Biochemist: A binder has to cover greasy side chains without stranding the charged ones beside them, and this site has both. The target is a putative dinucleotide-binding enzyme from Flavobacterium.

Its sequence is: MKIGIIGISSLTMELAVRSANEGYDVIIYNPKGNSLVRDIVEKMGPHIQLGSLQEAVTTEIIVLFIPKDDLEKLKENLPDMTGKLIVHTSGLIFDPQLLLSSITNAMTYKTTASLFPEAHVVKLFNPVNFKTNNTCVQQKDREEIFFIADHKDSRNSIREFLKKLKFSPVDLSNRVHLQNMEMNKNKEQFI

The starting minibinder, 65 residues long, is: MTLDEKQWAIADKVTNAFMKIVRKANDEAKESGKPYLSDDQLEDIEQDSYAMALMLLRQIARALQ

The predicted pose of the binder on its target:
């Protein structure tokens, strides 16, 4: 089975390696240019390769990390996206050097969902990682990874994929809903 | 209240406090004609902030066991 990855981040590269280890073939497309990452991808093993946008989107699972400036590159001749699992990864990596100017260039989950209304679109959050501090959390249990999805079928699809990649998936969809209810109550009390 | 429910409540409070600061800064940027965030971007930041707060709380709790 093949997975498309569009865009380069620490999370998309981790997903590429985990997917290859579980028997997927991975096609990586970099909207900023494949030549920029050829040396890195060639070192990732025989099941991970660079490809065209068309090759990456002609898969059943597509992982996205795309700033707004690269969005026009997704508007080429896309195949039918119906029923595909589209994993929106957060474009908001807290980078103190580029925080304010890069935040306005972040593609949102709502935008990704609106672009692919017939696909199973989910938002995958960047994991918090303590492994560089010799903590024992990752030593005994699978790494937790958080997601939201608006539809039950999308929640099932992403949960199955993340379990196969040896994560412990945590569904935040209902908790995000409760957070919005509490925020609205606080506004009413203060206004 | 369970430990999980305490973690959710703390993550909610931390997120709400953080988003107050973010919204205030965003309003000031908008009034000053500087780049500012859309409502969709603010919603996305709130989701990311809640997920980060909860992930940190859960990892800290495990480390203290």
């Amino acid at each position: 089975m093949k997975i498309g990855i569009i865009g380069i981040s620490s999370l998309t590269m981790e997903l590429a390696v985990r997917s290859a280890n579980e028997g997927y073939d991975v096609i990586i497309y970099n909207p900023k240019g494949n030549s920029l990452v050829r040396d890195i991808v060639e070192k990732m093993g025989p099941h991970i390769q660079l490809g065209s946008l068309q090759e990456a989107v002609t898969t059943e699972i597509i992982v996205l990390f795309i700033p707004k400036d690269d969005l026009e590159k997704l508007k080429e001749n896309l195949p039918d996206m119906t029923g595909k699992l589209i994993v929106h990864t957060s474009g908001l990596i807290f980078d103190p050097q580029l925080l304010l100017s890069s935040i306005t260039n972040a593609m949102t989950y709502k935008t990704t969902a609106s672009l692919f209304p017939e696909a199973h679109v989910v938002k995958l959050f960047n994991p918090v990682n303590f492994k560089t501090n010799n903590t024992c959390v990752q030593q005994k249990d699978r790494e937790e990874i958080f997601f939201i999805a608006d539809h039950k079928d999308s929640r099932n699809s992403i949960r199955e994929f993340l379990k196969k990649l040896k994560f412990s998936p945590v569904d935040l969809s209902n908790r995000v809903h409760l957070q919005n209810m509490e925020m609205n109550k606080n506004k009413e009390q203060f206004i | 209240m369970t430990l999980d429910e305490k973690q959710w409540a703390i993550a909610d409070k931390v997120t709400n406090a953080f988003m107050k600061i973010v919204r205030k800064a965003n309003d000031e940027a908008k009034e000053s004609g500087k780049p500012y965030l859309s409502d969709d971007q603010l919603e996305d930041i709130e989701q990311d902030s809640y997920a980060m707060a909860l992930m940190l709380l859960r990892q800290i709790a495990r480390a203290l066991q």

Structural biologist: Every structure and outcome here is a prediction, and none rests on a binding measurement. The binder lays its second helix across the site. Each variant is built on the current lead and compared with it, beginning with the starting design.

Biochemist: What does E46Q do? The binder's Glu46, in the second helix, has no stable contact with the target.

Structural biologist: Predicted binding is about the same, so the edit is dropped. Gln46 hydrogen-bonds to the target's Asn180 and touches Met183, but these additions bring no net benefit.

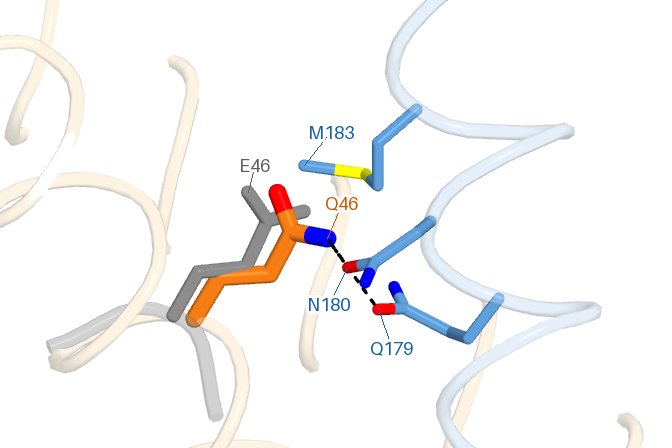
E46Q is shown near Gln179, Asn180 and Met183, with the old side chain gray, the new one orange and target residues blue. The close-ups each come from a single predicted structure, whose polar contacts are dashed; the text counts only contacts that most of the models share.

Biochemist: And I45M? Its neighbor Ile45 rests against the target's Leu92.

Structural biologist: That variant is predicted to bind worse and is set aside. Met45 meets the target's Ile103 instead. A flexible chain may fill this spot less well than branched isoleucine.

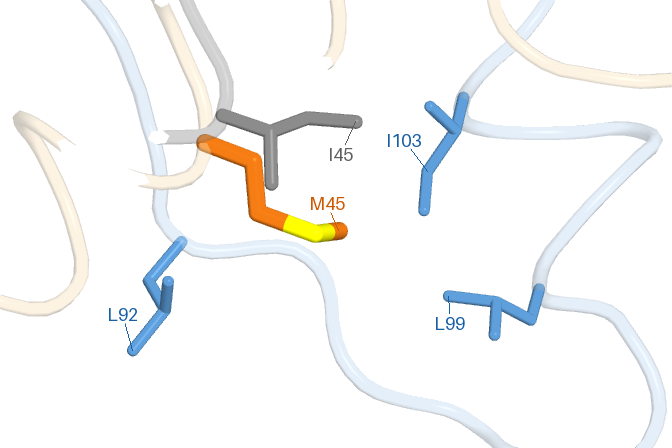
I45M is shown with the target's Leu92, Leu99 and Ile103.

Biochemist: Further along the helix, Leu54 lies against the target's Phe146. What about L54Y?

Structural biologist: The modelled interface deteriorates, and leucine stays. Tyr54 touches the same ring and finds no new partner. The contacts don't explain the loss, though the position may prefer a modest, nonpolar side chain.

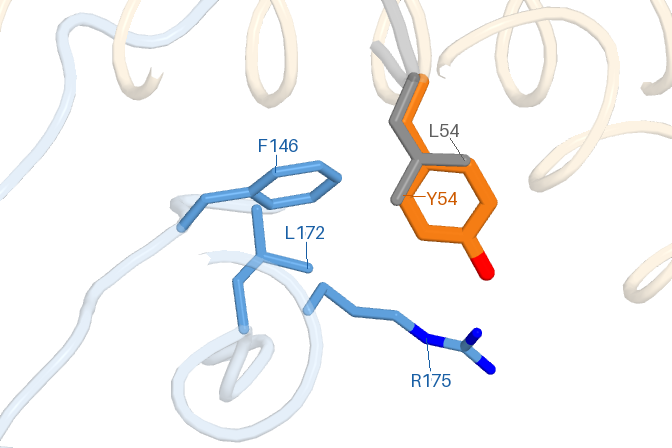
L54Y is shown with the target's Phe146, Leu172 and Arg175.

Biochemist: How does R23Y/D40E fare? Arg23, in the first helix, has no lasting partner, while Asp40, in the second, forms a salt bridge with the target's Lys110.

Structural biologist: The pair comes out level in the prediction and isn't kept. Tyr23 reaches the target's Lys185, and Glu40 trades the salt bridge for hydrogen bonds to Thr108 and Thr111. Gains and losses may cancel.

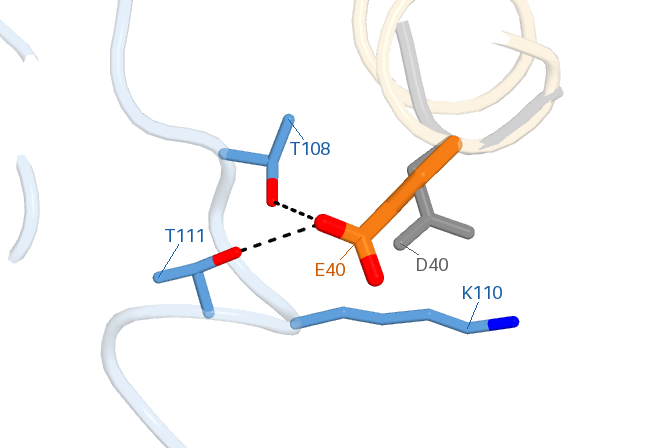
D40E is shown with the target's Thr108, Lys110 and Thr111.

Biochemist: Take Q59Y. Late in the second helix, Gln59 hydrogen-bonds to the backbone of the target's Val128 and touches Phe130.

Structural biologist: It is disfavored by the calculation, so glutamine remains. Tyr59 keeps the Phe130 contact but loses the hydrogen bond, which the ring apparently cannot make up for.

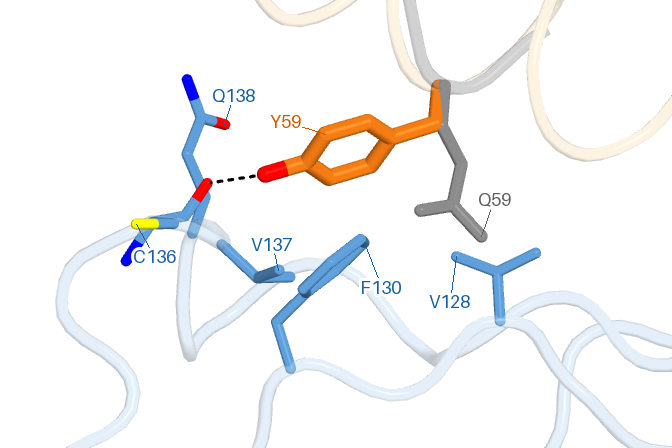
Q59Y is shown with target residues including Val128 and Phe130.

Biochemist: What about Q41F? Gln41 hydrogen-bonds to the target backbone at Ile103 and Thr104, and touches Thr108.

Structural biologist: The calculation shows no real difference, and the edit is left out. Phe41 lies against the target's Ile103, Ala106 and Thr108, so nonpolar contact seems to offset the lost hydrogen bonds.

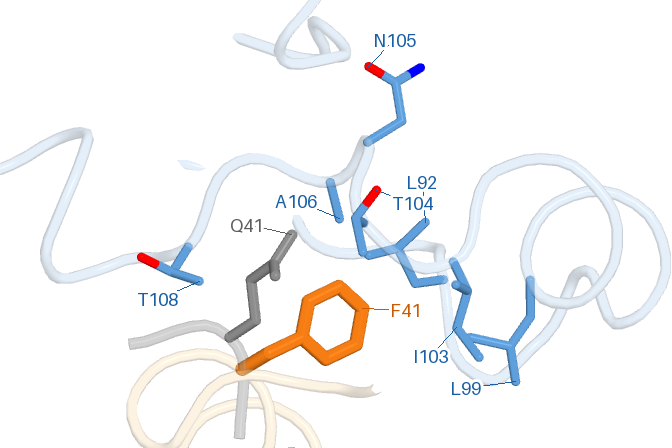
Q41F is shown with target residues including Ile103, Thr104, Ala106 and Thr108.

Biochemist: In the first helix, Trp8 leans on the target's Arg175. What happens with W8R?

Structural biologist: It is predicted to bind better and becomes the current lead. Arg8 hydrogen-bonds to the backbone of the target's Asp171, and the binder shifts. Its Asp12 now forms a salt bridge with Arg175, its Asn16 hydrogen-bonds to that same arginine, and its Lys13 meets Leu178. The benefit probably comes from this wider engagement of the first helix.

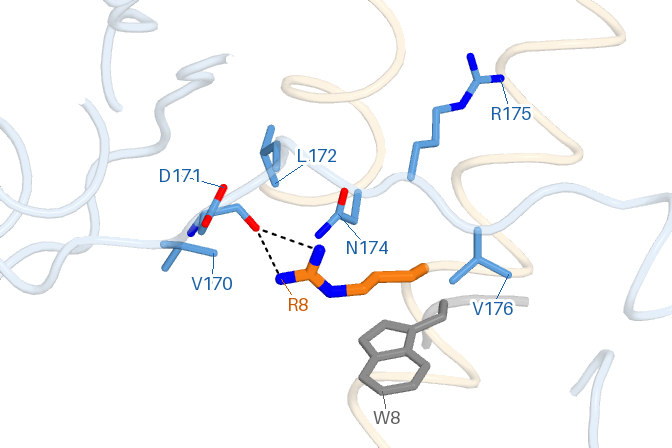
W8R is shown with target residues including Asp171 and Arg175.

Biochemist: And A29M/D48I? Ala29, in the first helix, makes no regular contact. Asp48, in the second, hydrogen-bonds to the target's Ser90 and forms a salt bridge with Lys123.

Structural biologist: The modelled interface improves, and both edits enter the current lead. Ile48 settles against the target's Leu92, Ile93 and Pro127, while the binder's Ala51 gains Pro127 and Phe146. Met29 finds no partner. Replacing a charge amid greasy residues is the likelier cause, though the pairing prevents firm credit.

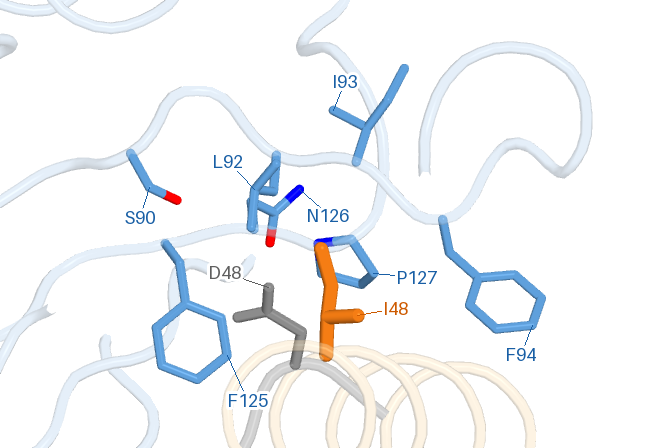
D48I is shown with target residues including Ser90, Leu92, Ile93 and Pro127.

Biochemist: Leu54 now only grazes the target's Phe146, Val170 and Leu172. What does L54E do?

Structural biologist: It comes out far behind in the prediction and is discarded. Glu54 sits close to the target's Glu144, and the binder's Arg8 loses its backbone hydrogen bond. Repulsion between the carboxylates is a plausible cause. Even a lightly engaged position has neighbors to suit.

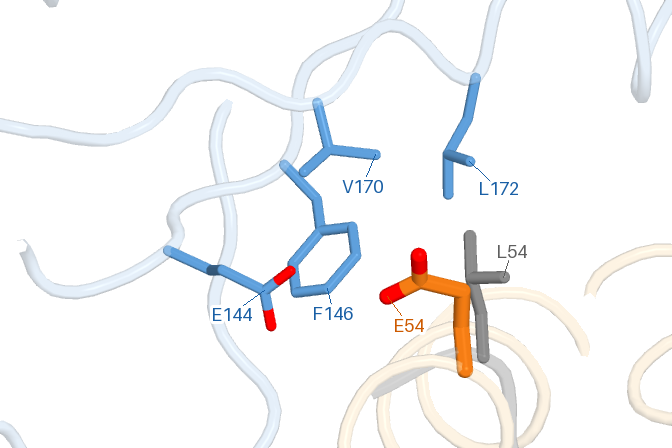
L54E is shown with the target's Glu144, Phe146, Val170 and Leu172.

Biochemist: What about P35K, in the loop between the helices? Pro35 has no steady partner on the target.

Structural biologist: The modelled interface is essentially unchanged, and proline stays. Lys35 finds no partner either, as fits a position away from the site.

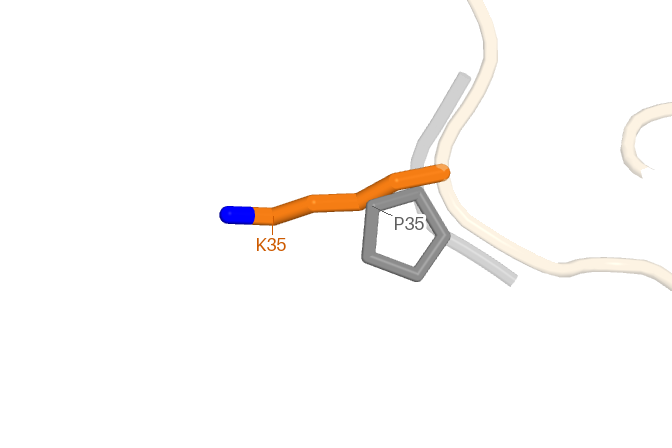
P35K is shown with no target residue close enough to be drawn.

Biochemist: Ala51 sits against the target's Phe125, Pro127 and Phe146. How does A51V do?

Structural biologist: It is predicted to bind far worse and is dropped. Val51 keeps both rings but loses Pro127, the binder moves, and its Ile48 lets go of Ile93 and Pro127. The extra methyl groups probably wedge the helix out of place.

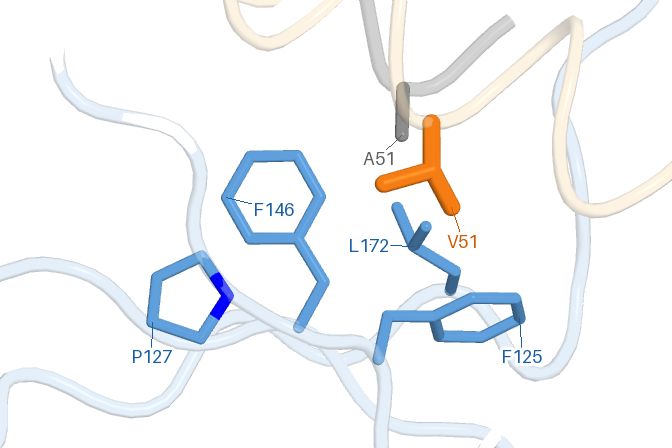
A51V is shown with the target's Phe125, Pro127, Phe146 and Leu172.

Biochemist: And R58D/R62K? Both arginines, toward the end of the second helix, form salt bridges with the target's Glu144.

Structural biologist: The pair is computed to be unfavorable, so the arginines stay. Asp58 puts negative charge near Glu144, and Lys62 makes no lasting contact. Either edit could contribute, since both salt bridges disappear.

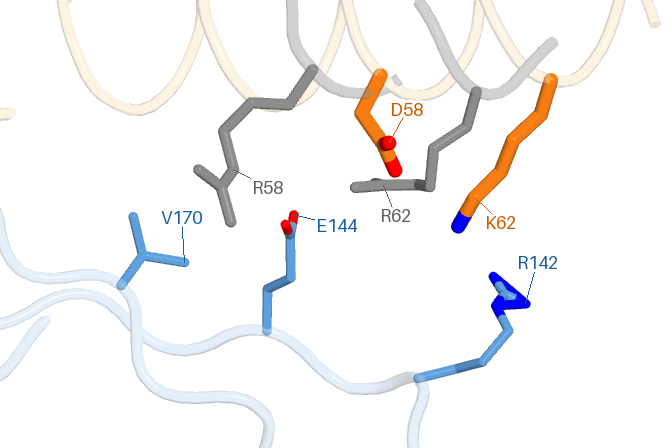
R58D and R62K are shown with the target's Arg142, Glu144 and Val170.

Biochemist: Consider D12M/M52F. Asp12 pairs with the target's Arg175, touches Val176, and hydrogen-bonds to His177 and the Leu178 backbone. Met52 rests on Phe94 and Pro127.

Structural biologist: The prediction is about even, and neither edit is kept. Met12 exchanges those polar links for contact with the target's Leu178, Gln179 and Glu182, while Phe52 adds Val128. A loss at one position could mask a gain at the other.

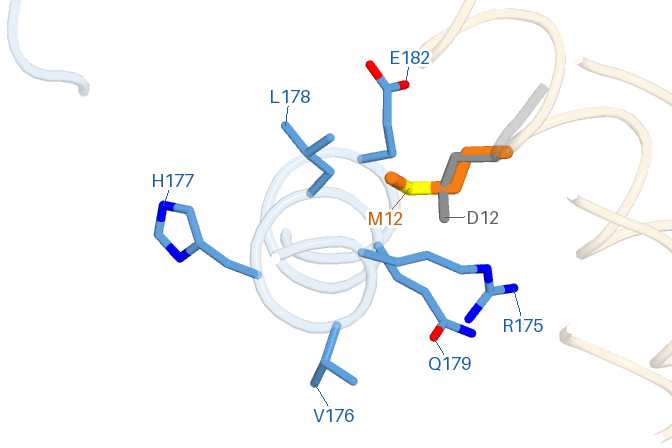
D12M is shown with target residues including Arg175, His177, Leu178 and Glu182.

Biochemist: What of A9H? Ala9, in the first helix, just brushes the target's Val176, Leu178 and Met181.

Structural biologist: The calculation favors neither, so alanine remains. His9 lies against Leu178 and hydrogen-bonds to the target's Glu182. At this edge, such a bond may be worth little more than one to water.

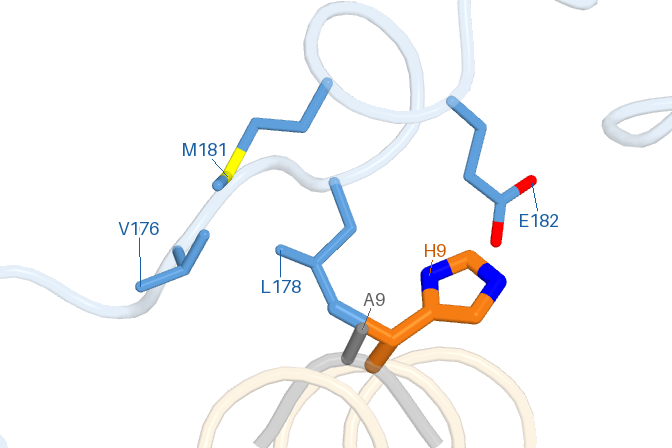
A9H is shown with the target's Val176, Leu178, Met181 and Glu182.

Biochemist: In the second helix, Asp44 touches the target's Ile103 and forms a salt bridge with Lys123. What does D44E do?

Structural biologist: It comes out ahead in the prediction and becomes the current lead. Glu44 keeps both interactions, touches the target's Thr108 and hydrogen-bonds to the Tyr109 backbone. Aspartate had lost these last contacts with A29M/D48I, and the extra methylene seems to restore the reach.

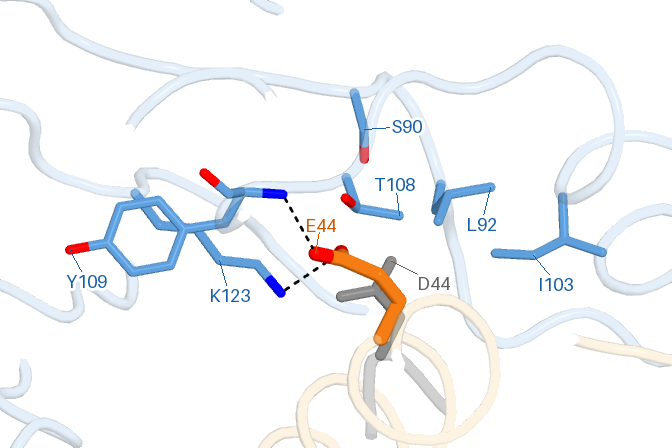
D44E is shown with target residues including Ile103, Thr108, Tyr109 and Lys123.

Biochemist: And I48D/M52L? Ile48 contacts the target's Ile93, Phe94, Phe125 and Pro127, while Met52 contacts Phe94, Pro127 and Val128.

Structural biologist: This variant is predicted to bind worse and isn't adopted. Asp48 regains the target's Ser90 and Lys123, but positions 48, 51 and 52 all lose Pro127. That fits a preference for a nonpolar residue at 48, although Leu52 may share the blame.

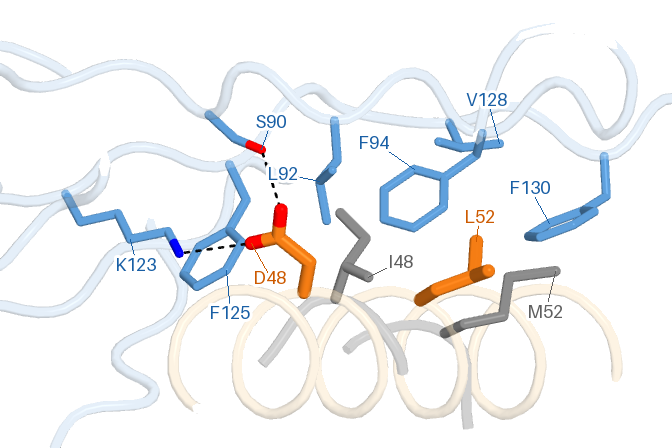
I48D and M52L are shown with target residues including Ser90, Phe94, Lys123 and Val128.

Biochemist: What about A51L? Ala51 still sits against the target's Phe125, Pro127 and Phe146.

Structural biologist: The modelled interface deteriorates sharply, and alanine stays. Leu51 reaches the target's Leu172, but Pro127 loses contact with it and with the binder's Ile48, Met52 and Met55. As with valine, bulk appears to hold the helix off the surface.

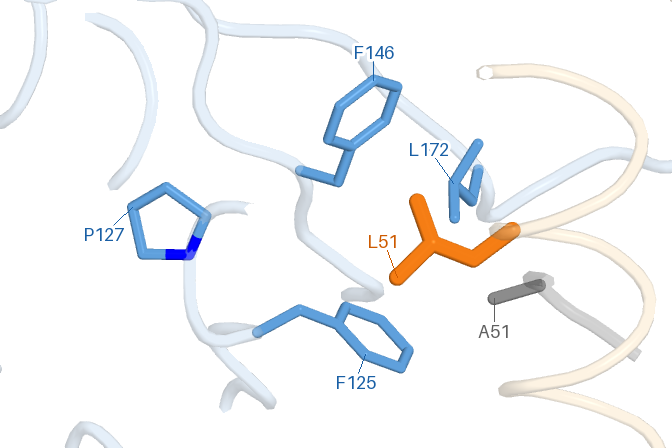
A51L is shown with the target's Phe125, Pro127, Phe146 and Leu172.

Biochemist: How does L37H/M55I fare? Leu37, in the loop, skims the target's Leu100 and Ile103. Met55, in the second helix, lies against Pro127, Val128 and Phe146.

Structural biologist: The pair is strongly disfavored by the calculation and is discarded. His37 touches Ile103, Ile55 loses Val128, and the binder's Arg62 loses its salt bridge with Glu144. Shorter, branched isoleucine may fit poorly, but the two edits can't be separated.

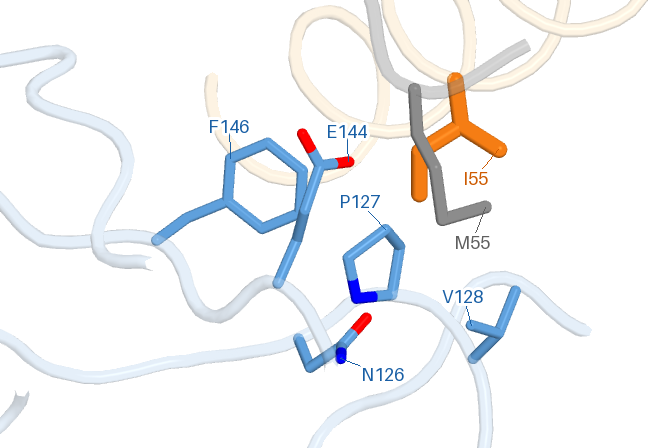
M55I is shown with target residues including Pro127, Val128, Glu144 and Phe146.

Biochemist: Which design is best overall?

Structural biologist: The one carrying W8R/A29M/D44E/D48I. It is predicted to bind far better than the starting design, with a confidently modelled interface.

Its sequence is: MTLDEKQRAIADKVTNAFMKIVRKANDEMKESGKPYLSDDQLEEIEQISYAMALMLLRQIARALQ

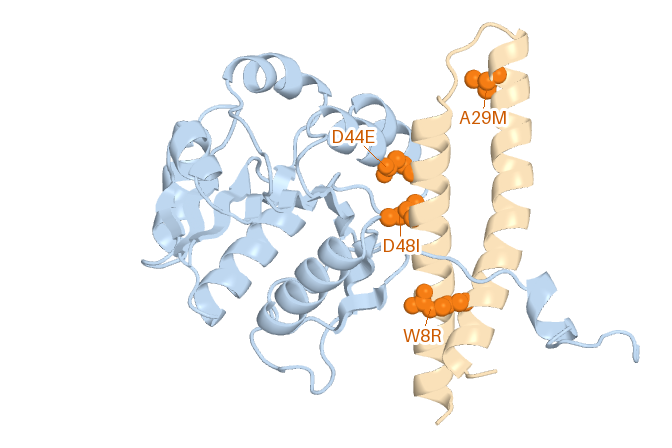
The final complex is shown with the target pale blue, the binder pale orange and the side chains that differ from the start as orange spheres.

Biochemist: So what does this target want from a binder?

Structural biologist: The predictions favor a nonpolar core of Ile48, Ala51, Met52 and Met55, covering the target's Ile93, Phe94, Phe125, Pro127, Val128 and Phe146. Position 51 should stay tiny, apparently so that its neighbors can close around Pro127.

Around that core, they favor matched polar groups: glutamate at 44 for the target's Lys123 and Tyr109 backbone, and arginines at 58 and 62 for Glu144. In the first helix, they favor Arg8 on the Asp171 backbone, with Asp12 and Asn16 meeting Arg175.

They disfavor bulk at 51, negative charge near Glu144, methionine at 45, and tyrosine at 54 or 59. Extra contacts at the edges, as from positions 9 and 46, bring no predicted gain.